Scientist: The target is a DUF1934 domain-containing protein from Fructilactobacillus fructivorans: MGKDSIRLTRAGDNHLELHFKPNETIEDLYRTPYGNLKIGAHTTSIKQSKDAQTGLEIIEINYELYTNGQKVGDYRVKLQFKC

The starting nanobody, numbered sequentially along its chain, is: QVQLQESGGGLVQAGGSLRLSCAASGTLSRILAVGWYRQAPGKERELVAGILFDGRTGYADSVKSRFTISRDNAKNTVYLQMNSLKPEDTAVYYCAAPPFADLWSDYWGQGTQVTVSS

Predicted structure:
Amino acid sequence: MGKDSIRLTRAGDNHLELHFKPNETIEDLYRTPYGNLKIGAHTTSIKQSKDAQTGLEIIEINYELYTNGQKVGDYRVKLQFKC
Amino acid sequence: QVQLQESGGGLVQAGGSLRLSCAASGTLSRILAVGWYRQAPGKERELVAGILFDGRTGYADSVKSRFTISRDNAKNTVYLQMNSLKPEDTAVYYCAAPPFADLWSDYWGQGTQVTVSS
Repeated sequence: MGKDSIRLTRAGDNHLELHFKPNETIEDLYRTPYGNLKIGAHTTSIKQSKDAQTGLEIIEINYELYTNGQKVGDYRVKLQFKC
Repeated sequence: QVQLQESGGGLVQAGGSLRLSCAASGTLSRILAVGWYRQAPGKERELVAGILFDGRTGYADSVKSRFTISRDNAKNTVYLQMNSLKPEDTAVYYCAAPPFADLWSDYWGQGTQVTVSS
């Protein structure tokens, strides 16, 4: 992905792929064995830092979710990885 | 943190009915989907019924027409009405919200035993 966007995917019986771009709402599909929901992820911030002691990269994404124009809630995900 | 709490299990004769409840503390209202699963001894856990945030539902073939899933939005509780129970329905029943209470973690209840005698 480009430096100004992040794609995060969870696979399994319930499939979710979200795209995060600061201050944008991007629609995606939440797929389950009993139906699919069209969802929108509105990204409010993406913060990146590095832990100097471990060398791990840390990305914190804050976002809101919507379905059918209805806000589902406010969310945060924190990712840690080694570059 | 979200905790899921099942209730309503018990012992019932074949042909009988039970209603299971799944209530969550915390942020259950932010959950896009809730499912009921069951696991009999020596078998894999299987999806029984699910309900989406928009109210759509789905059922395993083995329970269609006998089980009904519903949601009470005011109480943030999901129910499983089980009618015409059979001994084959004997299992521990779990309420689960995979994958989204914080979107990337699964949340499961502790389970409630349902035993159907012939």

Colleague: All structures and binding changes here are computed predictions, not measurements.

Scientist: Would you expect L52Q to loosen the binder's hold?

Colleague: Yes, the predicted hold loosens. In CDR2, L52 lies against the target's Y34, G35 and L37, a mostly nonpolar patch that probably suits leucine better than an amide. Glutamine yields no reliable pose, so its contacts are unknown.

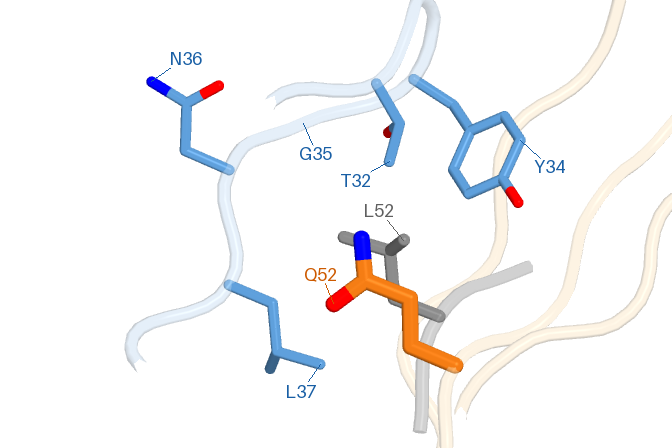
L52Q beside target Y34, G35 and L37, with the old side chain gray, the new one orange and target residues blue. Dashes in these pictures mark polar contacts in a single prediction; the description keeps to bonds found in a majority of the models.

Scientist: Does L52D weaken the interaction?

Colleague: Yes, it is predicted to, again without a trustworthy pose. Burying a charge against that patch is likely costly. L52 stays.

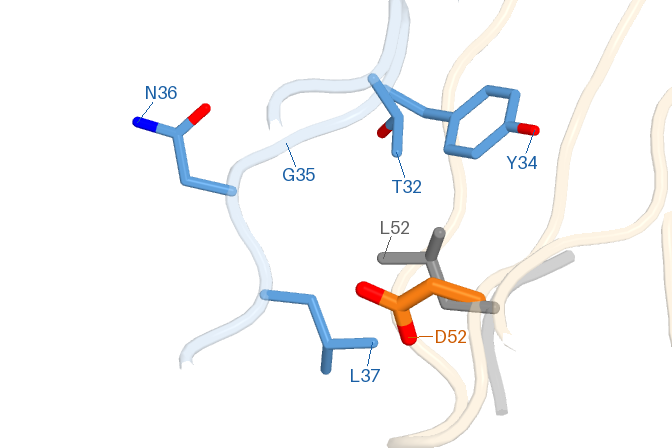
L52D near target Y34, G35 and L37.

Scientist: Sort R30G/A33H/V34I/W104F into one of three bins: stronger, weaker or no change.

Colleague: No real predicted change, so the parent sequence stands. In CDR1, H33 adds hydrogen bonds to target Y30 and Y34, while G30 only grazes target V72 and I34 stays marginal. In CDR3, F104 keeps most of tryptophan's hydrophobic contacts but loses the hydrogen bond to target Y63. Gains and losses may cancel.

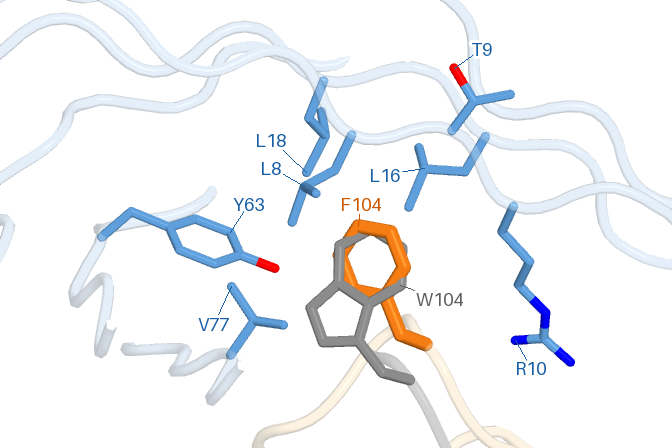
W104F among target L8, L16, L18, Y63 and V77.

Scientist: Would you expect A33N to loosen the hold?

Colleague: No, the modelled hold tightens, and this becomes the parent sequence. Alanine simply rests against target Y34. Asparagine contacts both Y30 and Y34 and hydrogen-bonds to them, suggesting that a small amide suits these tyrosines.

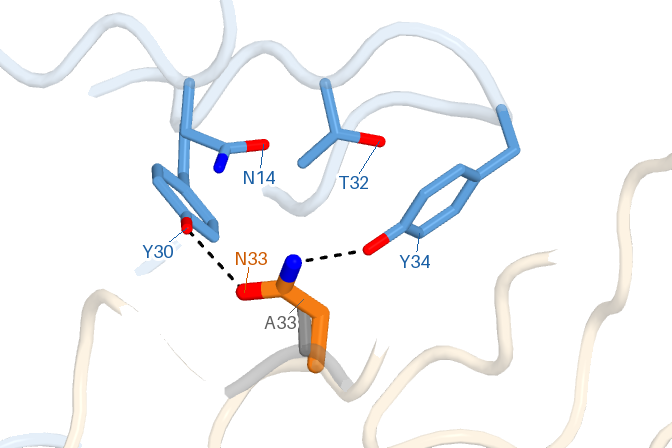
A33N with target Y30 and Y34.

Scientist: Does L32F weaken the interaction?

Colleague: No, the predicted interaction tightens, and F32 carries forward. This CDR1 ring keeps leucine's contacts with target Y30, L37 and V72 and also reaches L65. Fuller hydrophobic packing seems to outweigh binder N33 losing its bond to target Y30.

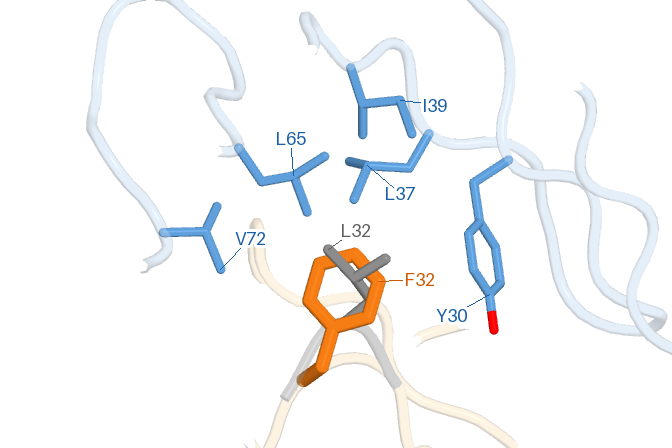
L32F against target Y30, L37, L65 and V72.

Scientist: Which bin takes R30S/I31F/G58A/P98I?

Colleague: Stronger, as predicted, giving a new parent sequence. In CDR3, I98 meets target R10 and N14, where proline only brushed Y30. In CDR2, A58 settles against target P33 and Y34, which may reward the added methyl. Neither S30 nor F31 makes lasting contact. The binder also repositions, with its F32 reaching target I39 and its N33 bonding to target N14 and Y34, so no single swap earns the credit.

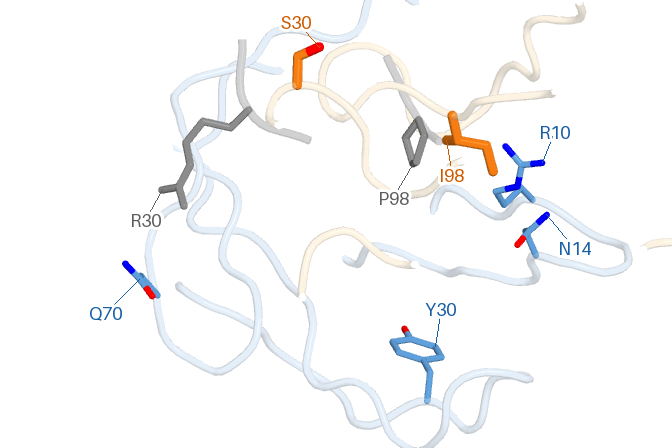
P98I and R30S with target R10, N14, Y30 and Q70.

Scientist: Would you expect F53L to loosen the hold?

Colleague: Yes, sharply, in the prediction. The CDR2 ring covers target L37 and T67, whereas leucine makes no persistent contact. Binder Y37, in the framework, also loses its hydrogen bond to target N14. Being hydrophobic is apparently not enough here, and the ring's reach may matter.

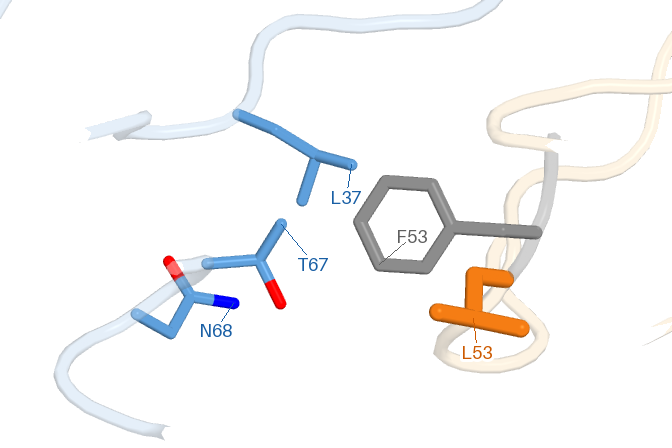
F53L near target L37 and T67.

Scientist: Does S30K/F31Y/V34I/A101S weaken the interaction?

Colleague: Yes, the computed loss is large. Y31 gains a hydrogen bond to target Q70 and contact with V72, K30 and I34 add little, and S101 in CDR3 keeps alanine's contact with target Y75. But binder F32 leaves target L37 and I39, and N33 loses target N14. The new contacts may come at the expense of better ones.

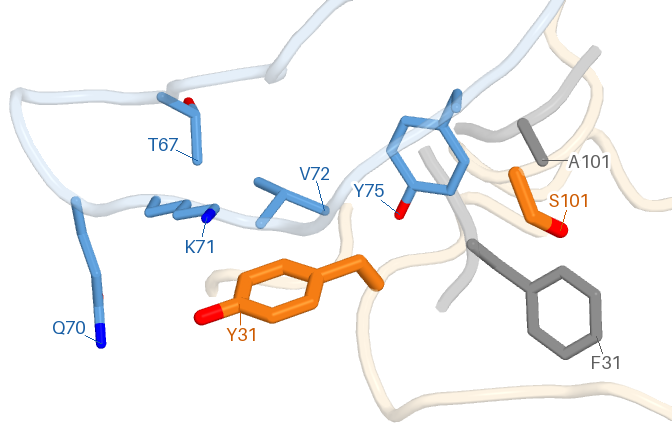
F31Y and A101S near target Q70, V72 and Y75, with the old binder laid onto the new pose.

Scientist: Where would you sort G50A/F53I/I98V/L103V?

Colleague: Under much weaker predicted binding. No dependable pose emerges, so contacts cannot settle why. A50 adds bulk near target Y34, I53 removes the ring, and the valines shorten CDR3 side chains that met target R10 and N14 from position 98, and L16 and L65 from 103.

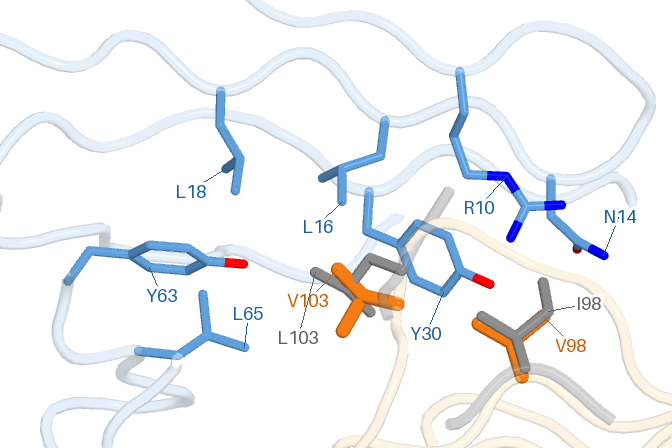
L103V and I98V near target R10, N14, L16 and L65.

Scientist: Would you expect F32L/N33D/I98P/S105H to loosen the hold?

Colleague: Yes, the modelled hold loosens greatly. D33 keeps asparagine's hydrogen bonds and adds target Y30, but L32 loses target I39, P98 only skims target R10, and H105 finds no regular partner. The binder moves, and its F53 leaves target L37. Extra hydrogen bonding evidently does not compensate.

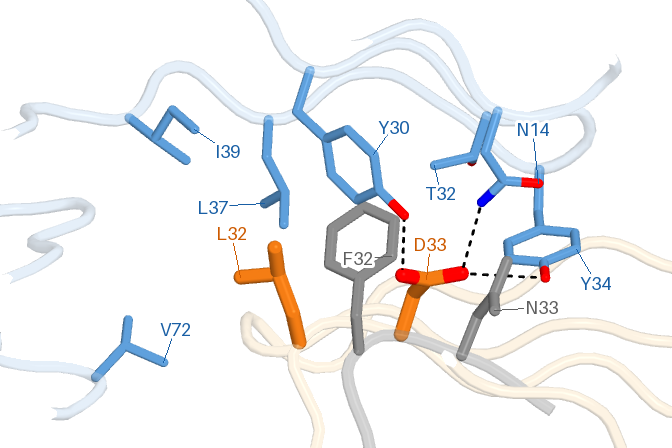
N33D and F32L with target N14, Y30, Y34, L37 and I39.

Scientist: Does F32L/L52F/T57I/A101S weaken the interaction?

Colleague: Yes, a steep drop is predicted. L32 trades target L37 and I39 for Y30. F52 adds target T32 alongside Y34, I57 loses a faint contact with Y34, and S101 stays on target Y75. Binder Y37 and A58 lose target N14 and P33, respectively. A larger residue at 52 might disturb the fit, though it isn't isolated.

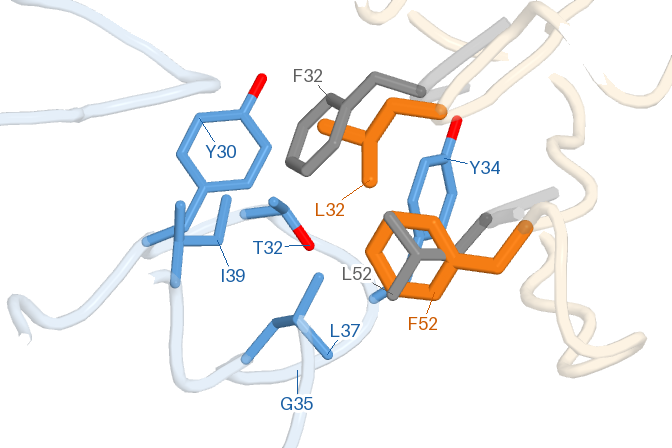
L52F and F32L with target Y30, T32, Y34, L37 and I39.

Scientist: Stronger, weaker or no change for N33S/I98E/A101S/W104F?

Colleague: Far weaker, by prediction. E98 forms a salt bridge with target R10 but loses N14, and S33 no longer hydrogen-bonds to target N14 or Y34. F104 gives up target R10, F20 and V77, while S101 keeps Y75. A complementary charge doesn't rescue this combination.

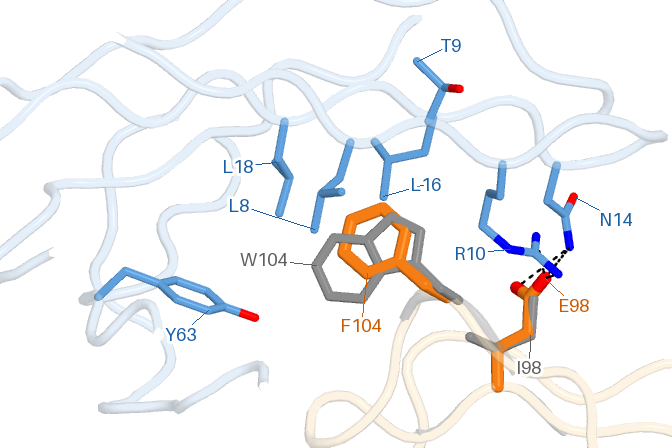
W104F and I98E with target L8, R10, N14 and L18.

Scientist: Would you expect N33M/L52W/R56S/L103M to loosen the hold?

Colleague: Yes, the computed hold is much looser. W52 spreads over target T32, P33 and Y34 and bonds to N14. However, M33 lacks asparagine's hydrogen bonds, S56 in CDR2 drops arginine's bond to the target's N36 backbone, and M103 loses target L65. Any of these swaps could contribute.

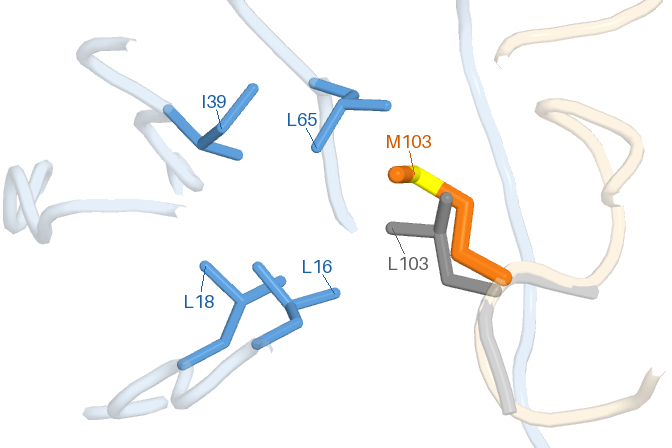
L103M near target L16 and L65.

Scientist: Does F32L/N33S/A101S/W104F weaken the interaction?

Colleague: Yes, it is modelled as weaker. L32 moves from target L37 and I39 to Y30, and S33 touches target Y34 without hydrogen bonding. S101 keeps target Y75, while F104 exchanges target F20 and V77 for T9 and L16. Binder Y37 also loses target N14, so the polar network looks depleted.

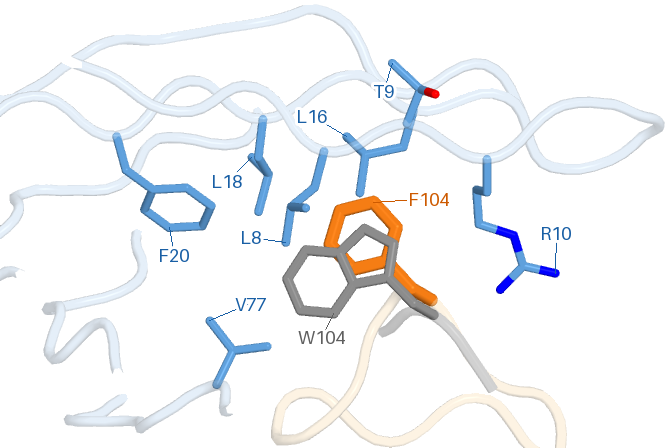
W104F among target L8, T9, L16, L18, F20 and V77.

Scientist: Which bin fits F31Y/F32L/A101S/W104F?

Colleague: Essentially no predicted change, so the parent sequence remains. Y31 makes no lasting contact, L32 only grazes its target patch, and S101 and F104 behave as in the previous step. This variant keeps N33, which loses its bond to target Y34 but not to N14. That points toward N33S as the earlier problem, although F31Y differs too.

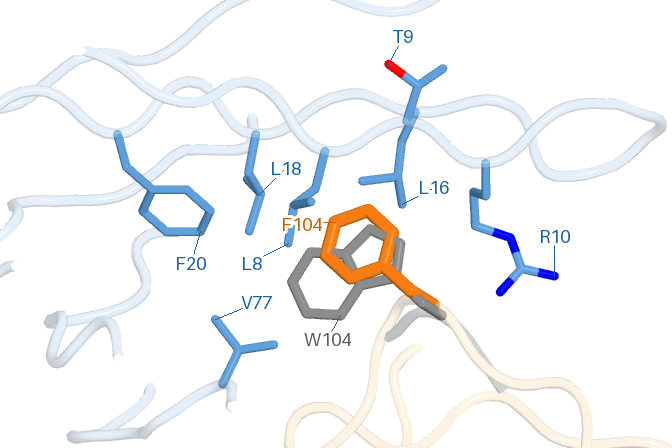
W104F with target L8, R10, L16, L18 and V77.

Scientist: Would you expect S30R/F32L/N33D/I98V to loosen the hold?

Colleague: Yes, the predicted hold slackens. R30 bonds to the target's V72 backbone, D33 adds target Y30, and L32 retains target L37 and I39. Yet V98 loses target N14, as does binder Y37, and binder F53 leaves target L37. Local gains again seem to accompany a poorer overall fit.

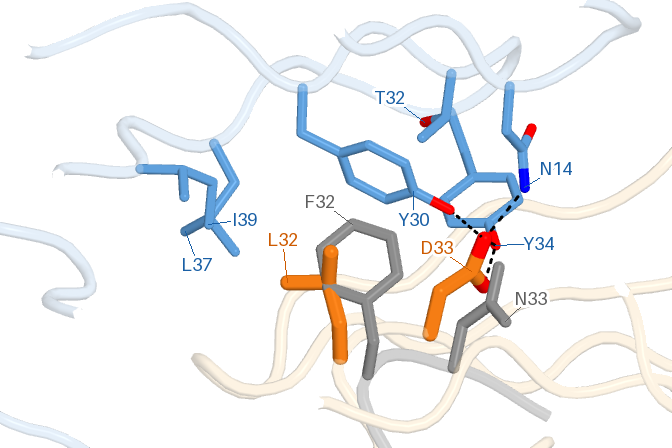
N33D and F32L near target N14, Y30, Y34, L37 and I39.

Scientist: Does N33G/I51L/T57N/F100Y weaken the interaction?

Colleague: Yes, substantially, according to the prediction. G33 has no side chain to bond with target N14 or Y34. In CDR3, Y100 keeps target V72 and Y75 and gains a backbone hydrogen bond to Y75, but loses L65. L51 and N57 contribute little contact. The binder reorients and its F53 leaves target L37 and T67, which plausibly adds to the loss.

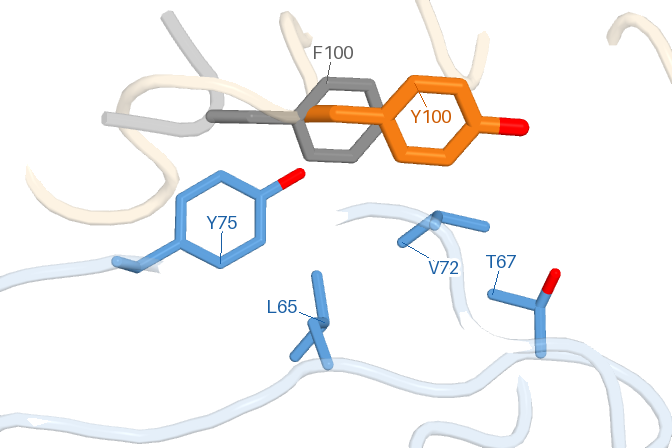
F100Y with target L65, V72 and Y75.

Scientist: How would you sort S105Y?

Colleague: Under no appreciable predicted change, so it isn't kept. Serine and tyrosine both merely brush target R10 from this CDR3 position, so the extra ring appears to find nothing useful.

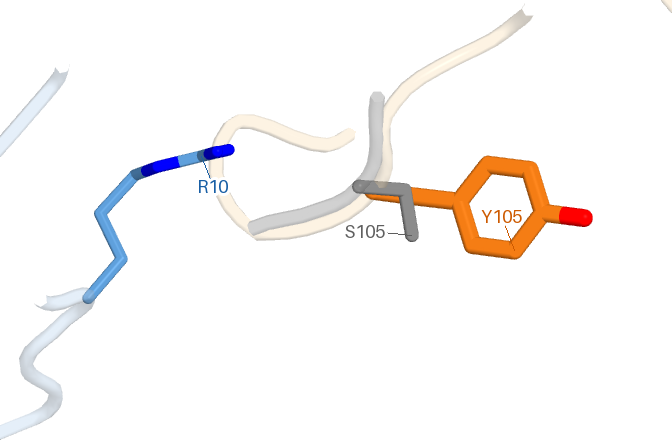
S105Y beside target R10.

Scientist: Which design comes out best overall?

Colleague: The one carrying R30S/I31F/L32F/A33N/G58A/P98I. Its predicted binding is far better than the start's, with moderate confidence in the interface: QVQLQESGGGLVQAGGSLRLSCAASGTLSSFFNVGWYRQAPGKERELVAGILFDGRTAYADSVKSRFTISRDNAKNTVYLQMNSLKPEDTAVYYCAAIPFADLWSDYWGQGTQVTVSS

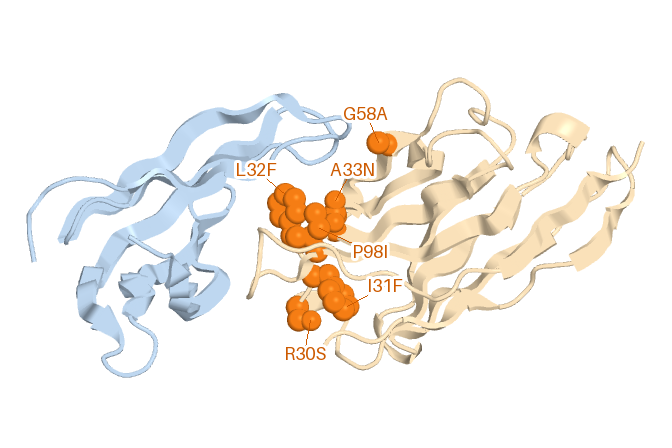
The final complex, with the target pale blue, the binder pale orange and side chains that differ from the start as orange spheres.

Scientist: What does this target want from a binder?

Colleague: The predictions favor hydrophobic coverage of its strands. Binder F53 covers target L37 and T67, with F32 nearby on L37 and I39. In CDR3, F100 meets target L65, V72 and Y75, L103 meets L16 and L65, and W104 spans L8, R10, L18, F20 and V77. The ring at 53 looks especially important, while leucine at 32 and phenylalanine at 104 are tolerated in some combinations.

Around the target's loops, they favor compact side chains: L52 and A58 against target Y34, and a neutral amide at 33 bonding to N14 and Y34. Binder Y37 and I98 also engage target N14, R56 bonds to the target's N36 backbone, and D106 forms a salt bridge with target R10.

They argue against glutamine or aspartate at 52, leucine at 53 and, less certainly, replacing N33 or I98, whose later swaps all come in combinations. Above all, they favor preserving these contacts over adding a hydrogen bond or salt bridge that unsettles them.